Reading a minibinder's interface with a DksA/TraR zinc finger protein

The target is a DksA/TraR C4-type zinc finger domain-containing protein from Actinomycetes, and the sequence here may be just one domain of it. The site lies on its helices, where nonpolar side chains and threonines sit among glutamates and arginines.

Target: MIIAPHHTETAPDQPLELLRTMLEEQFVLQTRRLTELTIYGRLPGHAGYDPNTLDILTTSARQAIADTAQALRRMTEGTYGRCEQCQRPIPLGRLREVPHARYCTRCHRHRGS

The starting minibinder, 89 residues long: MAKKKISKKEQDEIIMILHKILKLILKDPPSPEYNEKALKFLKKLKKDYDVSKFMKRLIKSMIQLLELLISVEKKPEKKKKKKKKKKKK

All structures and effects here come from computation, not from experiment. Each variant is compared with the parent sequence, meaning the best design so far.

1. In the binder's third helix, Arg57 forms a salt bridge with target Glu25 and touches Val28, though it also lies near the like-charged Arg32. Binder Leu58 rests on target Phe27 and Thr31. Would R57F+L58I be predicted to bind better or worse than the parent sequence? Worse. The variant has no reliable modelled placement, so its contacts are unknown. Losing the charge pair or adding a branch near the backbone could each be responsible.

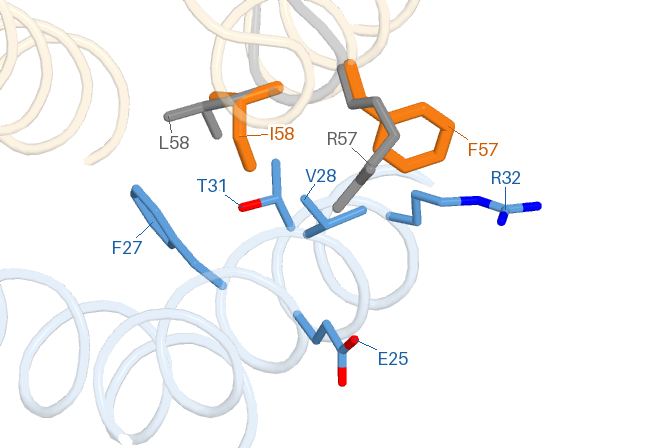
R57F+L58I beside target Glu25, Phe27, Val28, Thr31 and Arg32, with old side chains gray, new ones orange and target residues blue. Here and below, any dashes link polar atoms that lie close in one sampled model; only those that persist from model to model count as bonds in the text.

2. R57I changes only the binder arginine that pairs with target Glu25. Can this variant out-bind the parent sequence in the prediction? No, it falls short, and its position on the target is uncertain. Isoleucine removes any repulsion from target Arg32 and might suit Val28, but the salt bridge is probably worth more in this arrangement.

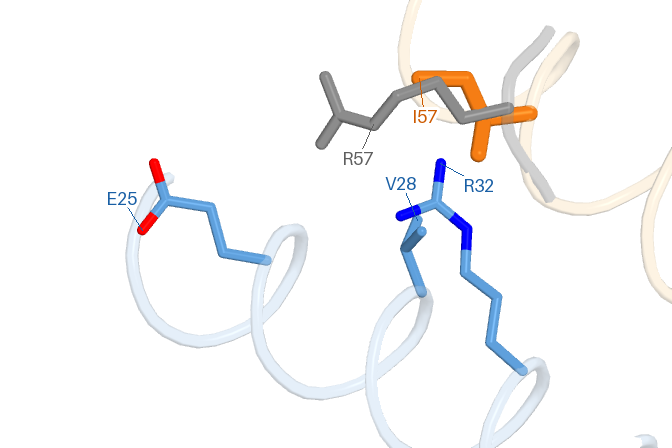
R57I with target Glu25, Val28 and Arg32.

3. Binder Phe54, in a loop, lies against target Glu24, Phe27 and Val28. F54Y+R57A gives its ring a hydroxyl and trims away the arginine that reaches target Glu25. Is the predicted result a gain, a loss or no change? A large loss, with no dependable model of the complex. The salt bridge is again impossible, and the hydroxyl may fit poorly on a partly nonpolar patch, but the two effects cannot be separated.

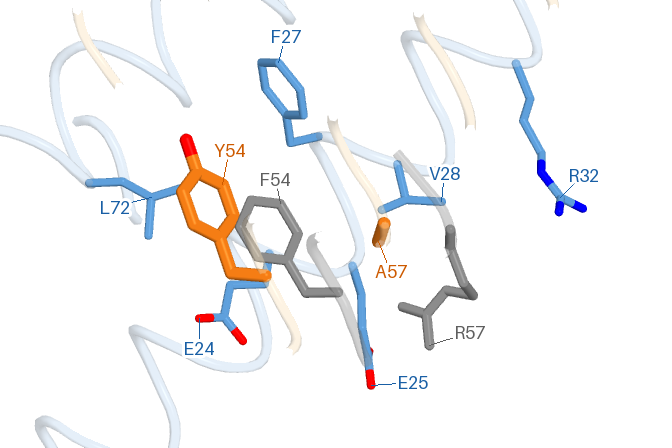
F54Y+R57A among target Glu24, Glu25, Phe27, Val28, Arg32 and Leu72.

4. L58M+K80R replaces the binder leucine on target Phe27 and Thr31, along with a fourth-helix lysine that has no lasting contact. Does it leave predicted binding intact? No, it impairs it, and the binder finds no clear placement. The flexible methionine is the likelier cause because it sits at the interface, though K80R is not ruled out.

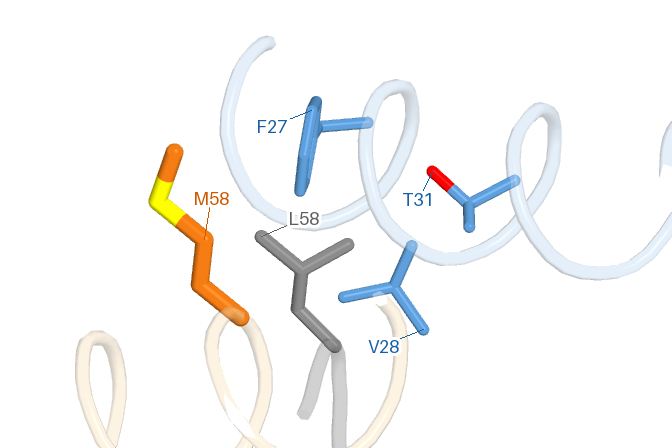
L58M near target Phe27, Val28 and Thr31.

5. Binder Ile6 is in a loop and makes no steady contact with the target. If you tried I6L, what would you expect of the modelled binding? Essentially no change. Leu6 also stays clear of the target, so exchanging these similar side chains presumably alters little. The parent sequence is kept.

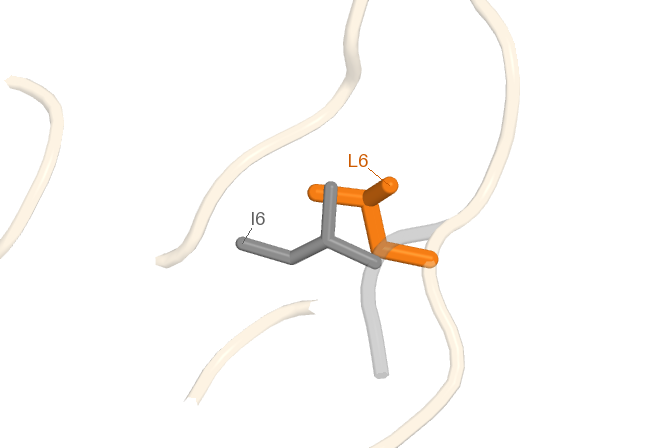
I6L, with no target residue close enough to be drawn.

6. L58H puts an imidazole ring where the binder's leucine meets target Phe27 and Thr31. Is its predicted effect on affinity enhancing, neutral or detrimental? Detrimental. No trustworthy arrangement emerges. Histidine can stack with aromatic rings, but its polar nitrogens may lack partners here.

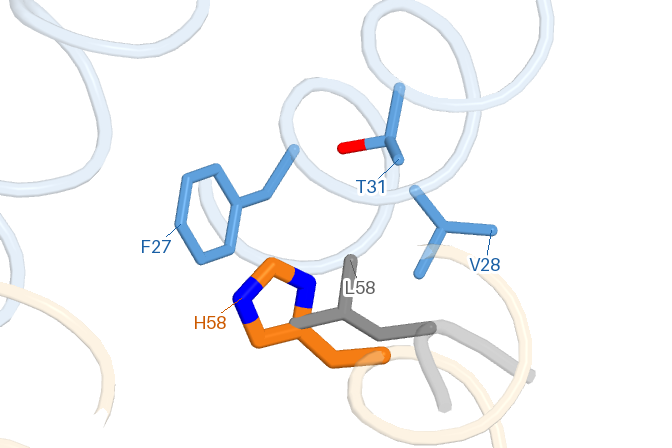
L58H near target Phe27, Val28 and Thr31.

7. F54H+L58D changes two binder residues that share target Phe27, with Phe54 also touching Glu24 and Val28, and Leu58 touching Thr31. Would the modelled binding be better or worse than the parent's? Far worse, and the complex cannot be modelled with confidence. Together the changes probably strip the nonpolar cover from target Phe27, and the aspartate brings a charge that is costly to bury.

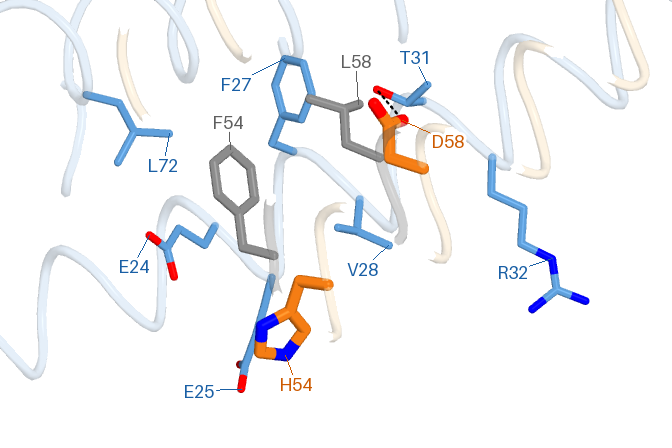
F54H+L58D among target Glu24, Glu25, Phe27, Val28, Thr31, Arg32 and Leu72.

8. Asp12, in the binder's first helix, touches target Thr76, and D12R reverses its charge. Is the variant predicted to out-bind the parent sequence? No, it falls short, and where it sits is unclear. A long positive side chain may be unwelcome near target Arg73, although Glu77 is also in the area.

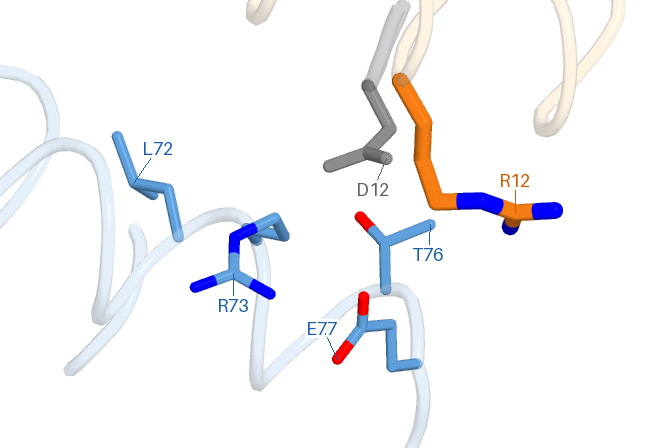
D12R laid onto the earlier design's pose, with target Leu72, Arg73, Thr76 and Glu77.

9. L58P places proline near the start of the binder's third helix, in place of the leucine on target Phe27 and Thr31. Gain, loss or no change in predicted binding? A gain. The binder shifts, and Pro58 nestles against target Glu24, Phe27 and Val28. Binder Ile15 now reaches target Thr76, His19 reaches Arg73, and Ser61 reaches Thr31. Meanwhile binder Leu26 leaves target Leu34, and Phe54 leaves Glu24. Proline is often tolerated in a helix's first turn, and its compact ring may let the whole binder settle differently. This variant becomes the parent sequence.

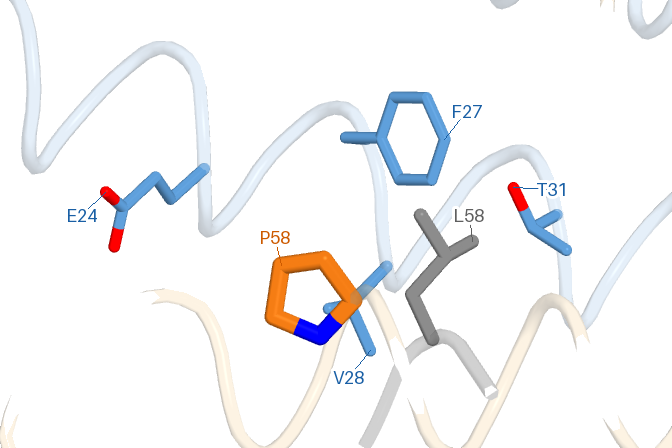
L58P against target Glu24, Phe27, Val28 and Thr31.

10. P58M exchanges the binder's ring on target Glu24, Phe27 and Val28 for a long, flexible chain. Does the modelled binding stay intact? No, it is impaired. Met58 keeps only target Phe27, the binder moves again, and its Ile15 loses target Thr76. With the neighbouring residues unchanged, methionine may be too long to sit as snugly.

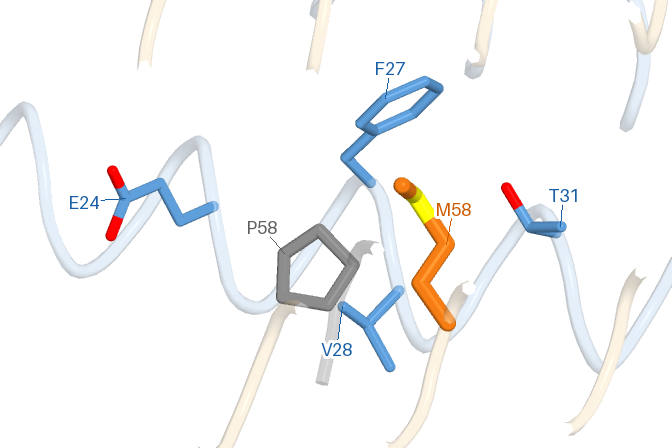
P58M with target Glu24, Phe27, Val28 and Thr31.

11. Binder Met16, in the first helix, now lies along target Arg73 and Glu77. What would you anticipate for predicted binding if you tried M16D? A decline. Asp16 does form a salt bridge with target Arg73, but methionine's packing is gone. An exposed charge pair may not repay that loss, especially with the negative Glu77 of the target nearby.

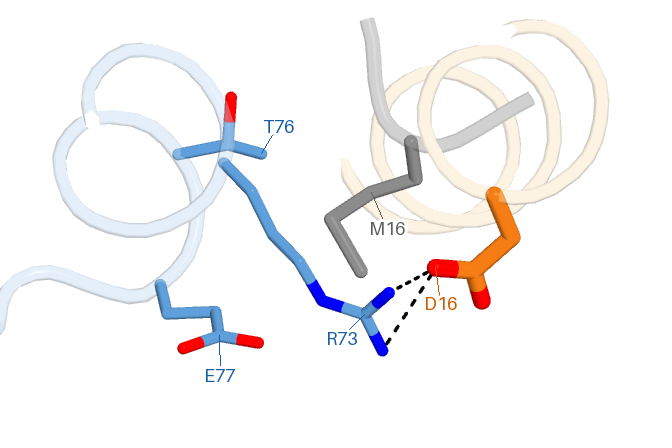
M16D beside target Arg73, Thr76 and Glu77.

12. Binder Leu26, also in the first helix, fits against target Arg62, Ile65 and Ala66, and has a backbone hydrogen bond with Arg62. How would you classify L26A for computed affinity: enhancing, neutral or detrimental? Detrimental. Ala26 touches only target Arg62, without the hydrogen bond. A methyl group seems too small to fill the space.

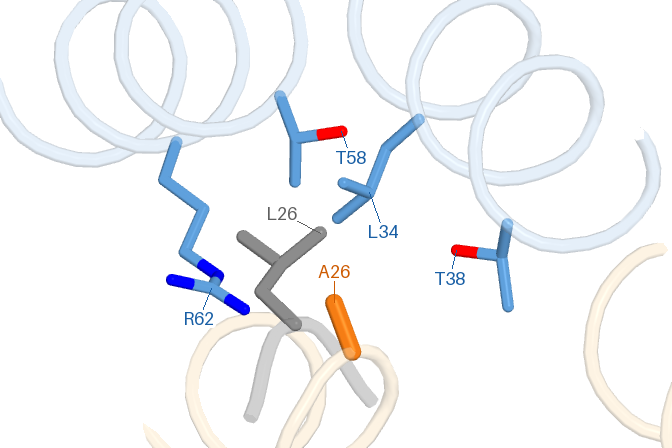
L26A with target Leu34, Thr38, Thr58 and Arg62, the old binder laid onto the new pose.

13. L26Q puts a polar side chain of roughly leucine's size at the same binder position, by target Arg62, Ile65 and Ala66. Is it expected to bind better or worse than the parent sequence? Worse. Gln26 hydrogen bonds to target Thr38 and still touches Arg62, but gives up Ile65 and Ala66. Further along, binder Ile15 loses target Thr76 and His19 loses Arg73. Leucine's nonpolar fit apparently helps seat the whole helix.

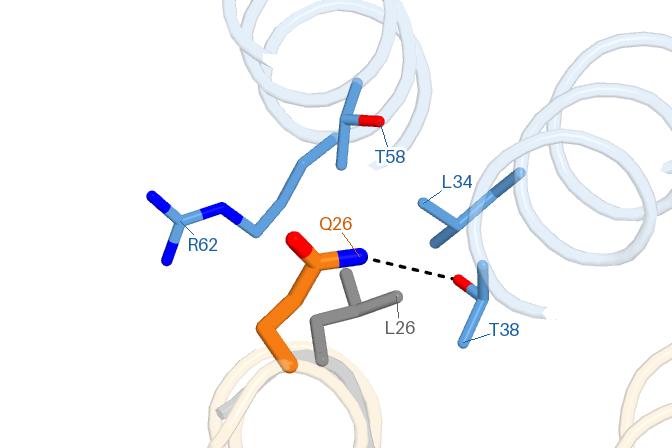
L26Q with target Leu34, Thr38, Thr58 and Arg62, the old binder laid onto the new pose.

14. L26Y+R57Y replaces that same binder leucine and also Arg57, which now touches target Val28 and lies near Arg32, with no salt bridge. Can the variant beat the parent sequence in modelled binding? No, it falls far short and has no credible placement. Tyrosine may be too bulky for leucine's niche, but the change at 57 could share the blame.

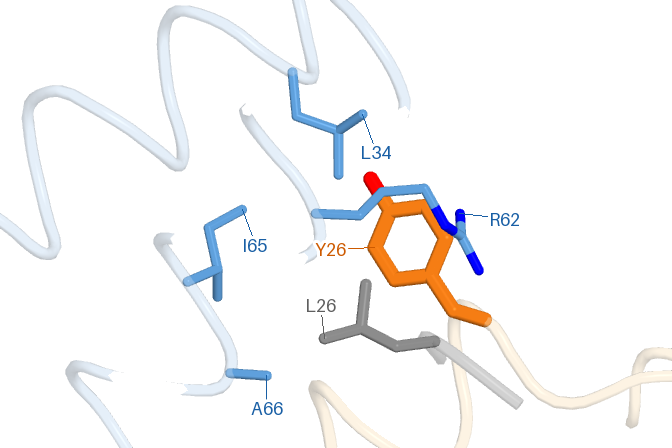
L26Y laid onto the earlier design's pose, with target Leu34, Arg62, Ile65 and Ala66.

15. P58M+M62S changes the binder proline on target Glu24, Phe27 and Val28, plus the methionine one turn along, which also touches Phe27. Does the prediction show a gain, a loss or no change? No real change. Met58 covers what proline did and adds target Leu72, while Ser62 only grazes Phe27. Binder Phe54 gains target Thr21, Glu24 and Glu25. Since P58M alone does worse on this parent, M62S appears to compensate, perhaps by making room. The parent sequence stays.

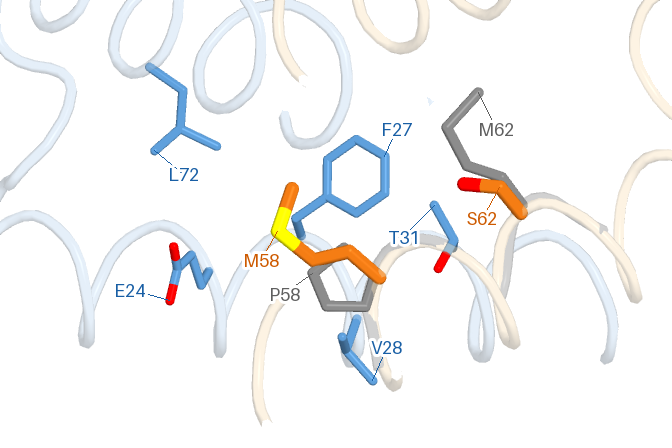
P58M+M62S with target Glu24, Phe27, Val28, Thr31 and Leu72.

16. D12E+V72I adds a carbon to each of two binder residues: Asp12, on target Thr76, and Val72, which meets target Arg42 from the third helix. Is predicted binding left intact? Yes, and it improves greatly. Glu12 only brushes target Thr76, Ile72 stays on Arg42, and binder Lys8 gains a hydrogen bond to the backbone of target Thr76. Isoleucine may cover the arginine's nonpolar stem more fully, and glutamate may make way for Lys8, but neither change is tested alone. Both pass into the parent sequence.

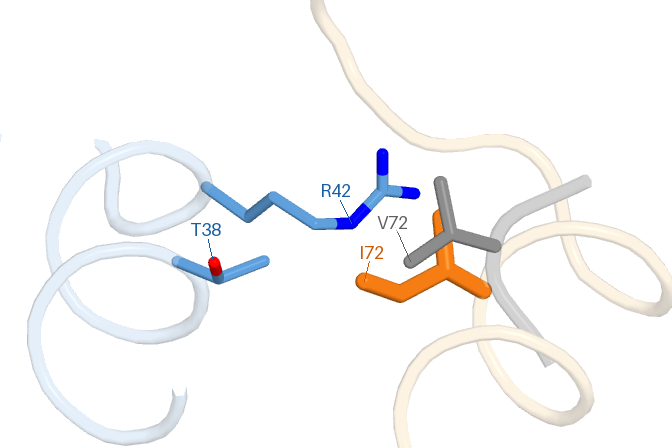
V72I near target Thr38 and Arg42.

17. Binder Pro29 is a loop residue with no persistent target contact, while Pro58 still sits on target Glu24, Phe27 and Val28. If you tried P29D+P58M, what would you expect the model to show for binding? A steep decline. Asp29 finds no steady partner, and Met58 holds only target Phe27. Binder Phe54 gains target Leu72 and Leu65 gains Leu34, but binder Lys8, Met55 and Ser61 lose target Thr76, Leu72 and Val28 respectively. Either change could be disturbing the fit, though only 58 touches the target.

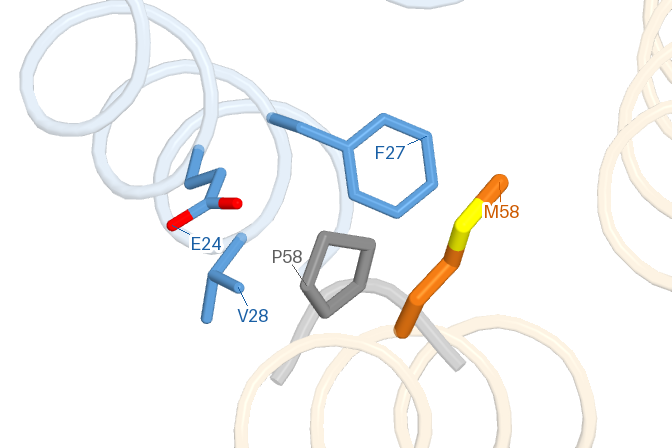
P58M with target Glu24, Phe27 and Val28.

18. P58M alone now replaces the binder proline on target Glu24, Phe27 and Val28. Enhancing, neutral or detrimental for predicted affinity? Strongly detrimental. Met58 again keeps only target Phe27. Binder Phe54 picks up target Glu24, but Lys8, Met55 and Ser61 lose the same partners as before. So P58M is enough for a large loss without P29D, perhaps because binder Met62 is still there to crowd it.

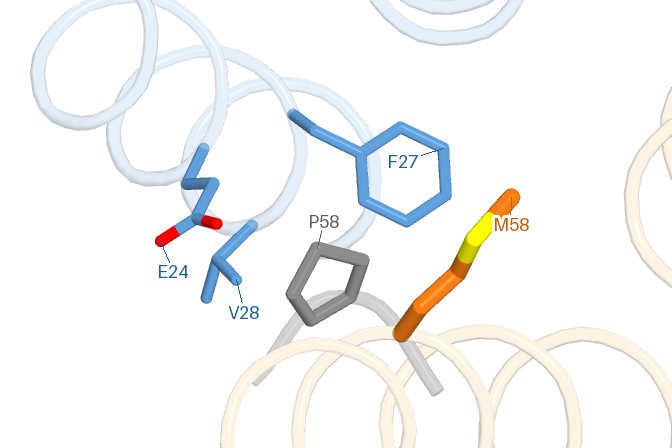
P58M alone, beside target Glu24, Phe27 and Val28.

19. P76D+K89N changes two binder loop residues, neither in steady contact with the target. Would its predicted binding be better or worse than the parent's? Neither; it is about the same. Asp76 forms a salt bridge with target Arg42, and Asn89 remains out of contact. Water may weaken such an exposed charge pair, but the contacts alone do not explain the tie. Neither change is kept.

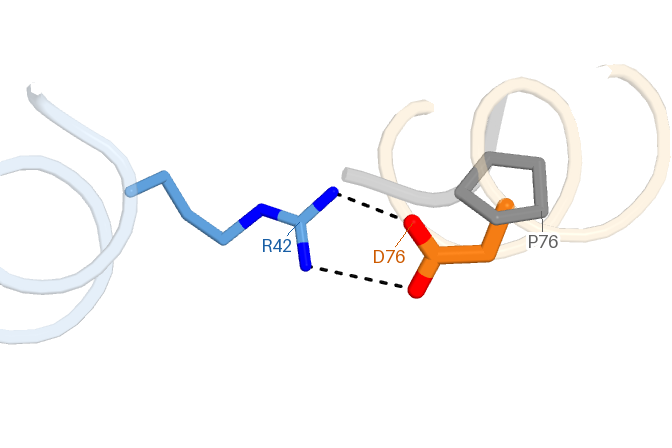
P76D near target Arg42.

The best design is variant 16, which carries D12E+L58P+V72I and is predicted to bind far better than the start.

Final binder: MAKKKISKKEQEEIIMILHKILKLILKDPPSPEYNEKALKFLKKLKKDYDVSKFMKRPIKSMIQLLELLISIEKKPEKKKKKKKKKKKK

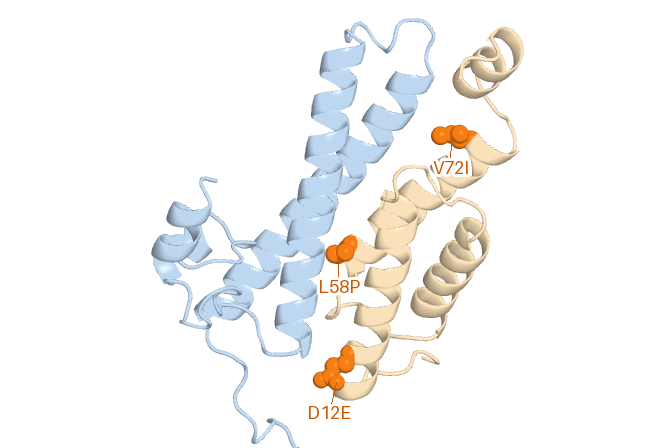
The final complex, with the target pale blue, the binder pale orange and the side chains that differ from the start as orange spheres.

The predictions favor a binder that covers the target's nonpolar patches with closely sized side chains. At target Glu24, Phe27 and Val28, they favor compact proline at binder position 58. Methionine matches it only when binder Met62 shrinks to serine. At target Arg62 and Ile65, they favor leucine at 26 over a smaller or polar residue, and along target Arg73, methionine at 16 over aspartate. Glutamate at 12 and isoleucine at 72 are favored as a pair.

Other modelled contacts are never tested singly. Binder Lys8, Ile15 and His19 hold the target stretch from Ala69 to Thr76, and binder Leu22 and Met55 cover target Phe27 and Leu72 respectively. Binder Ser61, Leu65 and Leu68 run along the target helix from Val28 to Ile39, and binder Lys75 and Glu77 meet target Arg42.

The predictions argue against polar replacements near target Phe27, arginine at binder position 12, and removing binder Arg57 while it pairs with target Glu25. Above all, they discourage trading good nonpolar packing for a new salt bridge or hydrogen bond.